Scientist: The target is a Mur ligase C-terminal domain-containing protein from Hyphomicrobiales.

Target sequence: MEQVARVGHVLFVNDSKATNADAAGKALGSLDDIYWIVGGRAKDGGLAGLEPFYPKIARAYLIGEAAEDFAHQLGNAIPHVACGTLEAAVAQAAADASLSQGPEPVVLLSPACASYDQFDNFAKRGDAFRELVMRLDGATSVTQQGKAA

Starting binder sequence: GLDDEEIEEILRIFEEVARERGSRNIPAYRSEVKAALEAYARGDYKFFGRILDDFDDEEMRLFLEALARYLARQ

Predicted starting complex, target first:
């Protein structure tokens, strides 16, 4: 997991390496107040096993070819919205997370899917997330924050 | 190259290896290994490579061990 940037009190975390549900569960287990970007090319089992983490997820932002199947699988368990692309998901999640009353809402890319429906590989998906986040108004790279003094 | 019977045999060995190693991800890994083997069998080596690029370290180790066992049984 990579902390990419902050926009206001919102933290953006890149976990593009999470190409299956078990890997995504590790990120979800370590965070709270999660605005979850999820989707891509689904693997067998889909999101099975992630239900214990659902209380920590404010909303899921569904991308890629798995979006419809994941909408069905999530049902009414957590709020979700089909965004289609990573760009749309980042924009919507950032807007929603900015309104959170929690101390540090997290926009998390932890896709639980293979990347090759929309990207060359998961590293390129992570690069795209980082680029999109850094284009947001007020984005401050986490790596650069310690140098401000 | 690979036919359907050979793909299924490699997948059986993959599941065996994954269970021996205590993997919690067998259905997800099997589906991706199957997709990779099918791409290879039809000569789509570029797509094969893209699928492998998405393998995590555990998935890659299990796949390589399964291939080694399959080849040893030939």
């Amino acid at each position: 997991m990579e902390q990419v940037a902050r926009v206001g009190h919102v933290l953006f975390v890149n976990d593009s390496k999470a190409t299956n549900a078990d890997a995504a569960g590790k990120a979800l287990g370590s965070l709270d107040d999660i605005y979850w970007i999820v989707g891509g090319r689904a693997k067998d089992g889909g999101l099975a096993g992630l239900e214990p983490f659902y209380p920590k997820i404010a909303r899921a932002y569904l991308i890629g070819e798995a979006a419809e199947d994941f909408a069905h699988q999530l049902g009414n368990a957590i709020p979700h919205v089909a965004c289609g692309t990573l760009e749309a998901a980042v924009a919507q999640a950032a807007a929603d997370a900015s309104l959170s009353q929690g101390p540090e809402p997290v926009v998390l890319l932890s896709p639980a899917c293979a990347s090759y429906d929309q990207f060359d590989n998961f590293a390129k998906r992570g690069d795209a997330f980082r680029e999109l986040v850094m284009r947001l108004d007020g984005a401050t790279s986490v790596t650069q924050q310690g140098k401000a003094a | 190259g690979l036919d359907d019977e050979e793909i299924e045999e490699i997948l059986r060995i993959f599941e065996e290896v994954a269970r021996e190693r205590g993997s919690r991800n067998i259905p997800a890994y099997r589906s991706e290994v199957k997709a990779a083997l099918e791409a290879y069998a039809r000569g789509d080596y570029k797509f094969f490579g893209r699928i492998l690029d998405d393998f995590d370290d555990e998935e890659m180790r299990l796949f390589l061990e399964a291939l080694a066992r399959y080849l040893a049984r030939q």

Colleague: All structures and binding effects here are computed estimates, untested by experiment.

Scientist: With P27I, E32Y, F47D and D53P, would the binder hold the target more firmly?

Colleague: No, less firmly, by prediction. These substitutions fall in the binder's second and third helices. Proline can disrupt a helix, but neither sequence has a reliable pose, so contacts cannot explain the result.

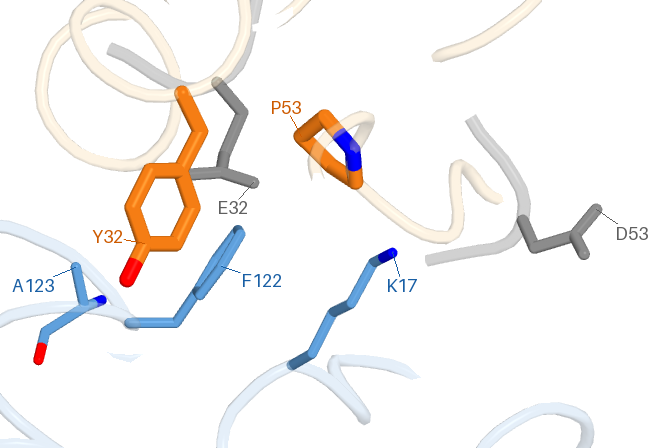
E32Y and D53P near target K17, F122 and A123, with the old binder laid onto the new pose, old side chains gray, new ones orange and target residues blue. Dashes in these pictures mark polar contacts in a single prediction; a bond that most other predictions lack is treated as absent in the text.

Scientist: Do A35F and F55M compromise recognition of the target?

Colleague: No, predicted recognition improves, and this becomes the parent sequence, the best so far. Where there was no reliable pose, F35 in the second helix now rests against target R41 and Y116. Loop residue M55 makes no lasting contact. The new ring is the likelier contributor, though neither substitution is tried alone.

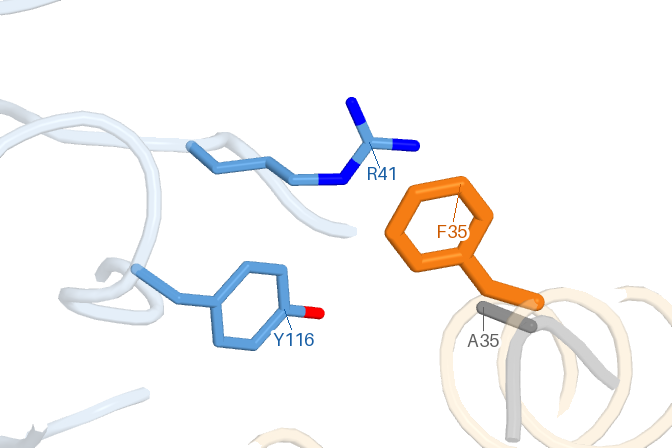
A35F beside target R41 and Y116.

Scientist: Evaluate P27K, F47K, R50N and I51D: better binder, worse or equivalent?

Colleague: Much worse in the predictions, with no dependable pose. In the parent, P27 leans on target D44. From the third helix, F47 and I51 pack against target Y116, while R50 hydrogen-bonds to the backbone of target Y116 and F119. Putting charges in place of that nonpolar packing is a plausible cause.

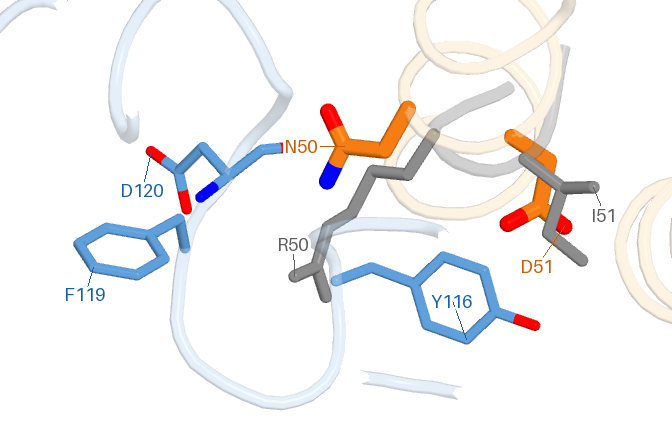
R50N and I51D with target Y116, F119 and D120.

Scientist: If D56Y were the only difference from the parent sequence, would binding stay the same?

Colleague: No, it is predicted to decrease. Loop residue D56 hydrogen-bonds to target N20, and with tyrosine the pose becomes uncertain. In this parent, the larger side chain apparently cannot make up for that bond.

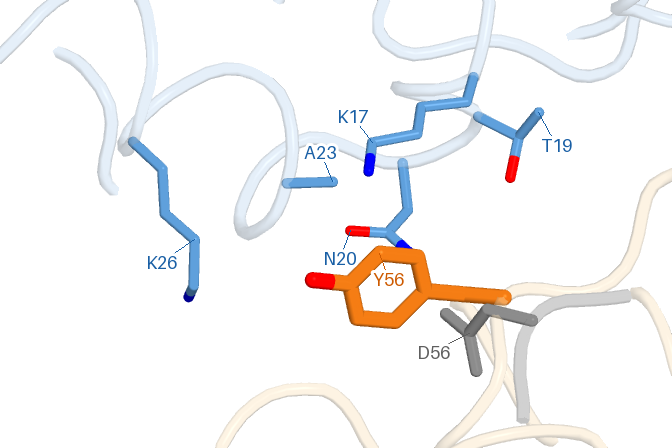
D56Y with target K17, T19, N20, A23 and K26.

Scientist: Would A28S give a firmer hold?

Colleague: No, the modeled hold is weaker. A28, in the second helix, touches target K43 and forms a backbone-to-backbone hydrogen bond with target D44. Serine could in principle keep that bond, but this candidate has no trustworthy pose to show what changes.

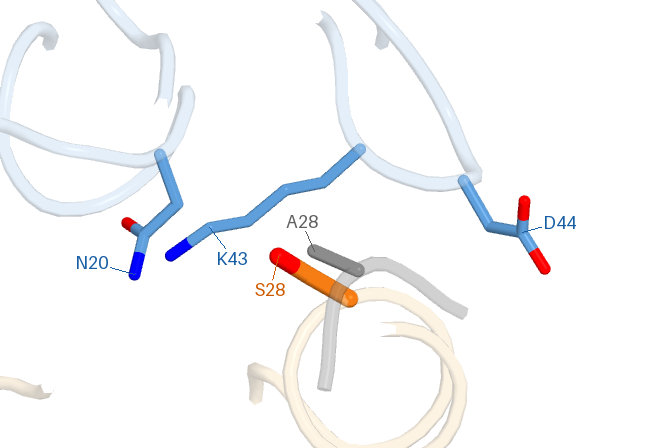
A28S with target N20, K43 and D44.

Scientist: Does combining E8A, N25D, E32S and D56Y compromise recognition?

Colleague: No, computed recognition improves, giving a new parent sequence. Y56 gives up the aspartate's bond to target N20, but packs on target K17 and hydrogen-bonds to T19 and the backbone of both. S32 replaces the glutamate's salt bridge to target K43 with a hydrogen bond and loses the bond to target Y116. Loop position 25 still touches target D22, and position 8 in the first helix makes no steady contact.

Elsewhere, binder S31 and F35 gain packing on target K43, and A28 on target N20, while binder R50 and D54 lose bonds to the backbone of target F119 and S115, respectively. D56Y alone was unfavorable, so its value seems to depend on its companions.

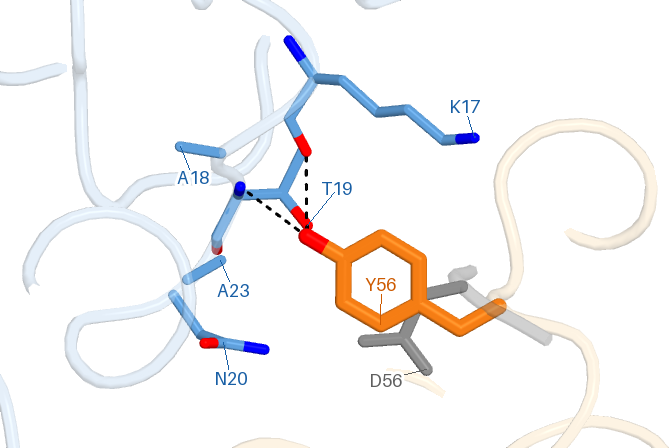
D56Y with target K17, A18, T19, N20 and A23.

Scientist: How does A28S rate in this parent: better, worse or equivalent?

Colleague: A worse binder, as modeled. Serine adds a hydrogen bond to target N20, but the alanine's packing on target K43 and backbone bond to target D44 disappear. That looks like a poor trade.

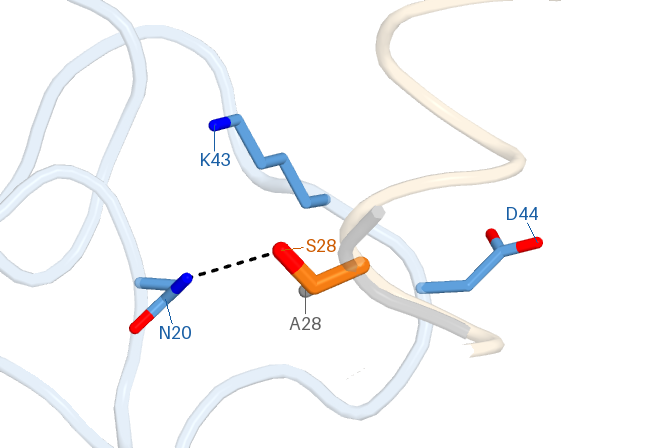
A28S beside target N20, K43 and D44.

Scientist: With F35P as the only change, would binding remain the same?

Colleague: No, predicted binding falls sharply. F35 lies against target R41, K43 and Y116, and no reliable pose survives its replacement. Proline removes the aromatic surface and lacks the backbone NH that a helix needs, and either could matter.

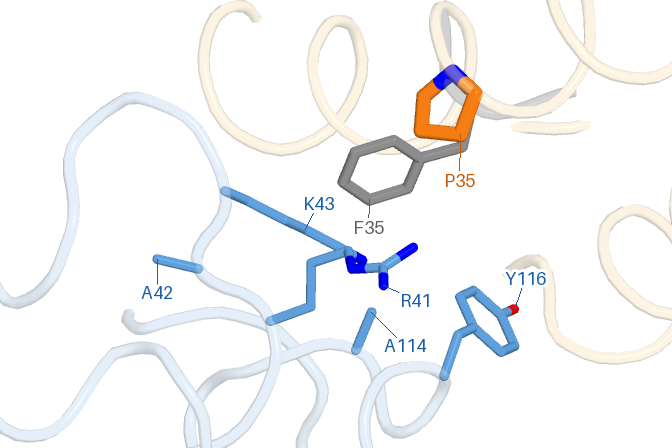
F35P laid onto the earlier design's pose, with target R41, A42, K43, A114 and Y116.

Scientist: Would A28I, I51R, D54E and Y56N make the binder hold on more firmly?

Colleague: No, far less firmly by prediction, and the pose is unresolved. All these positions contact the target in the parent: A28 at N20, K43 and D44, I51 at Y116, and Y56 at K17 and T19. D54, in the third helix, nestles against target Y116, N121 and F122, hydrogen-bonding to Y116 and the F122 backbone. With size or charge altered across so much of the interface, no single substitution can be blamed.

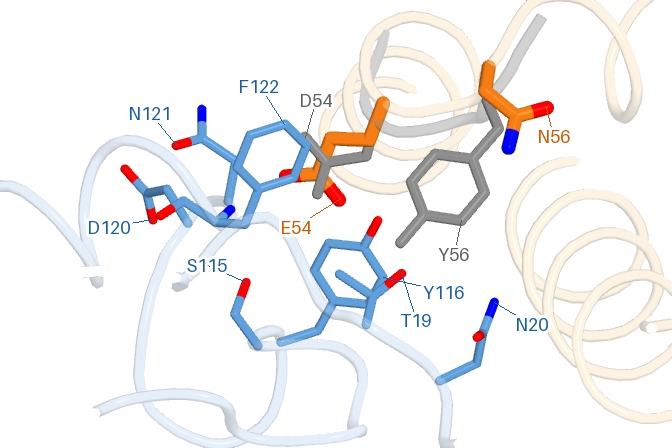
D54E and Y56N laid onto the earlier design's pose, with target T19, N20, S115, Y116, D120, N121 and F122.

Scientist: Does R50Q compromise recognition?

Colleague: No, predicted recognition is essentially unaffected, and the parent stays. Arginine and glutamine both merely graze target Y116 and D120, so there seems little to lose. Binder Y56 gains a contact with target A23, without evident benefit.

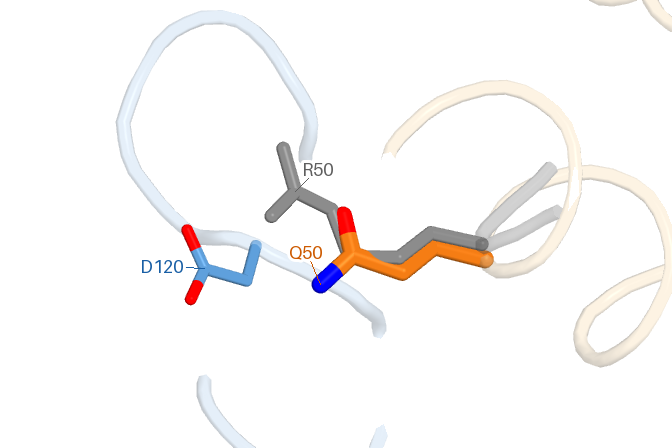
R50Q beside target D120.

Scientist: Evaluate P27Q with Y29Q: better, worse or equivalent?

Colleague: Far worse in the models, with no settled pose. P27 packs on target D44, whereas Y29 only brushes target N20. Proline's rigidity may position the early part of the second helix, or tyrosine may support the binder's fold, but this pair cannot separate the two.

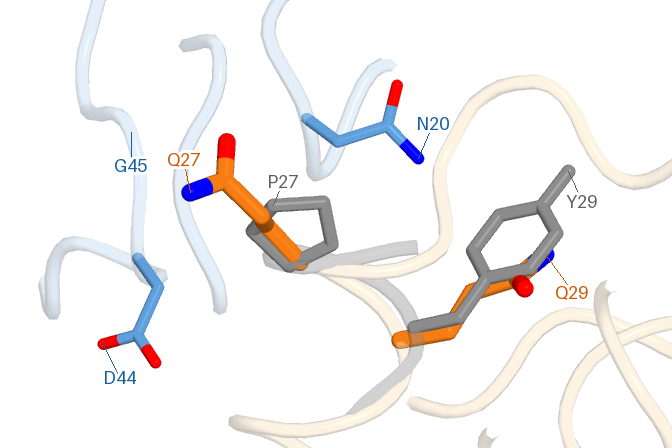
P27Q and Y29Q with target N20, D44 and G45.

Scientist: If E15D, R24E, D25N and A28S were the only differences, would binding stay the same?

Colleague: No, it is predicted to increase, and this candidate becomes the parent sequence. S28 now hydrogen-bonds to target N20 while keeping the alanine's packing on target N20 and K43 and its backbone bond to target D44. Position 25 returns to asparagine, removing a negative charge near target D22, and loses that contact in this model. Position 15 in the first helix and loop position 24 have no steady target contact before or after. Serine was unfavorable alone in both earlier parents, so the accompanying changes may be what lets it fit.

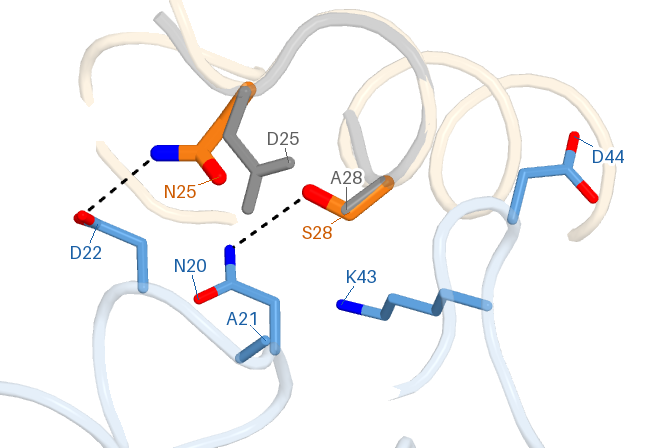
A28S and D25N with target N20, A21, D22, K43 and D44.

Scientist: Would D54E with Y56T tighten the hold?

Colleague: No, the computed hold is much weaker. E54 reaches new partners, including target T19, K43, A114 and S115, but loses the aspartate's hydrogen bond to target Y116. T56 only skims target K17 and T19, where tyrosine made hydrogen bonds. Binder I26 and Y29 gain contacts with target D22, while binder S28 and S31 lose their bonds to target N20 and D44, respectively. The interface seems to shift, and the new contacts do not compensate.

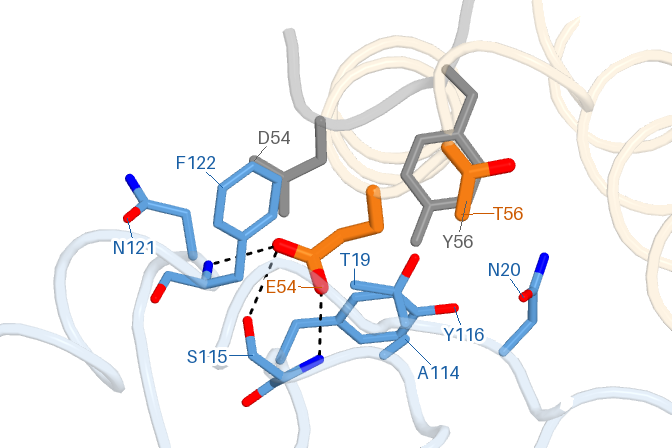
D54E and Y56T with target T19, N20, A114, S115, Y116, N121 and F122.

Scientist: Does F35W compromise recognition?

Colleague: No, modeled recognition improves, and W35 carries forward into the parent sequence. Tryptophan keeps the packing on target R41, K43 and Y116 and extends it to A42 and A114. Its broader ring probably covers more of this patch, where the alanines, the tyrosine and the arginine and lysine stems offer nonpolar surface.

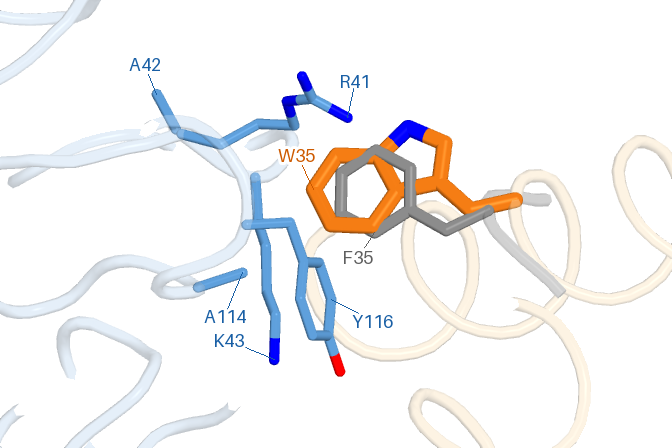
F35W with target R41, A42, K43, A114 and Y116.

Scientist: Are P27A, F47L, I51G and D54N together better, worse or equivalent?

Colleague: Much worse by prediction, leaving no dependable pose. P27 rests on target D44, and F47, I51 and D54 all meet target Y116, with D54 hydrogen-bonding to it. Leucine and glycine offer less packing surface, glycine can loosen a helix, and asparagine removes a charge. Any of these could contribute.

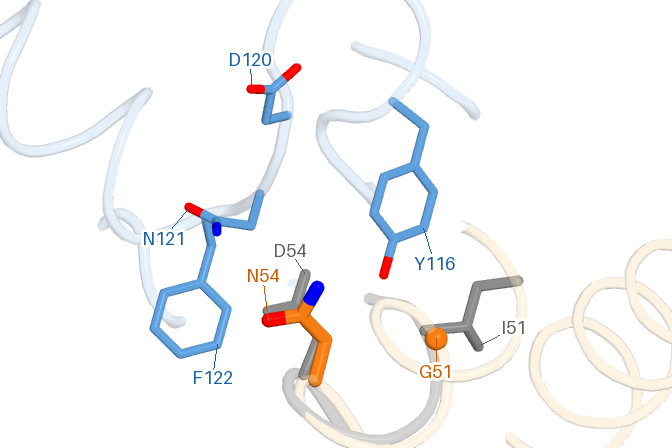
D54N and I51G laid onto the earlier design's pose, with target Y116, D120, N121 and F122.

Scientist: If R50Q were the only difference from the current parent, would binding remain the same?

Colleague: Yes, predicted binding is about the same, so arginine stays. Here R50 forms a salt bridge with target D120, while glutamine scarcely reaches target Y116 and D120. That bridge apparently adds little.

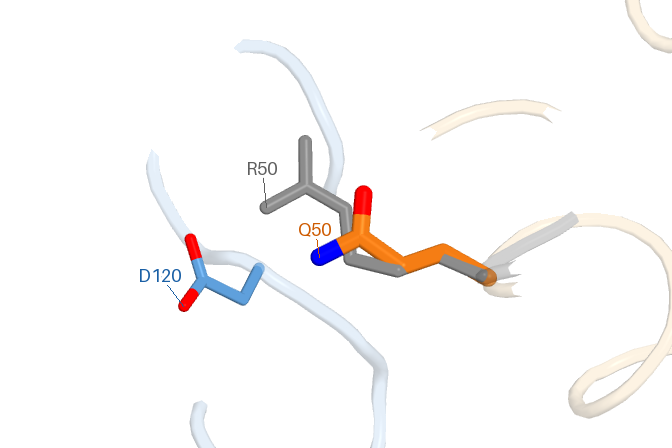
R50Q with target D120.

Scientist: Which design is best overall?

Colleague: The F35W candidate, which has a confidently modeled interface and is predicted to bind far better than the start. It carries E8A, E15D, R24E, A28S, E32S, A35W, F55M and D56Y.

Final binder sequence: GLDDEEIAEILRIFDEVARERGSENIPSYRSSVKWALEAYARGDYKFFGRILDDMYDEEMRLFLEALARYLARQ

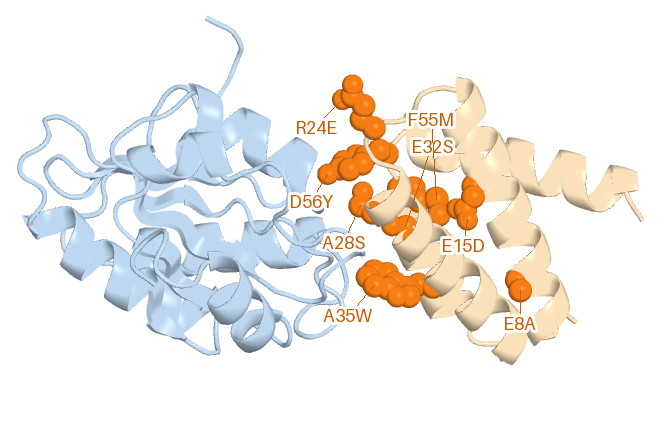
The whole final complex, with the target pale blue, the binder pale orange and side chains that differ from the start as orange spheres.

Scientist: What does this target want from a binder?

Colleague: The predictions favor a large aromatic at binder position 35, with tryptophan the best tried, against target R41, A42, K43, A114 and Y116. They also favor keeping nonpolar F47 and I51 and the short, acidic D54 around target Y116, and P27 against target D44, though these are only changed in groups.

Position 28 suits a small residue that preserves the backbone bond to target D44. Binder S31 and S32 supply hydrogen bonds to target D44 and K43, respectively, and binder E59 forms a salt bridge with K43. Serine at 28, reaching target N20, and tyrosine at 56, reaching target K17 and T19, are favored only alongside other substitutions. Position 50 accepts arginine or glutamine.

The predictions disfavor proline at 35, combinations that put charged or smaller residues at 47 and 51, and lengthening D54 while shrinking Y56. New hydrogen bonds appear to help only when the existing packing and bonds survive.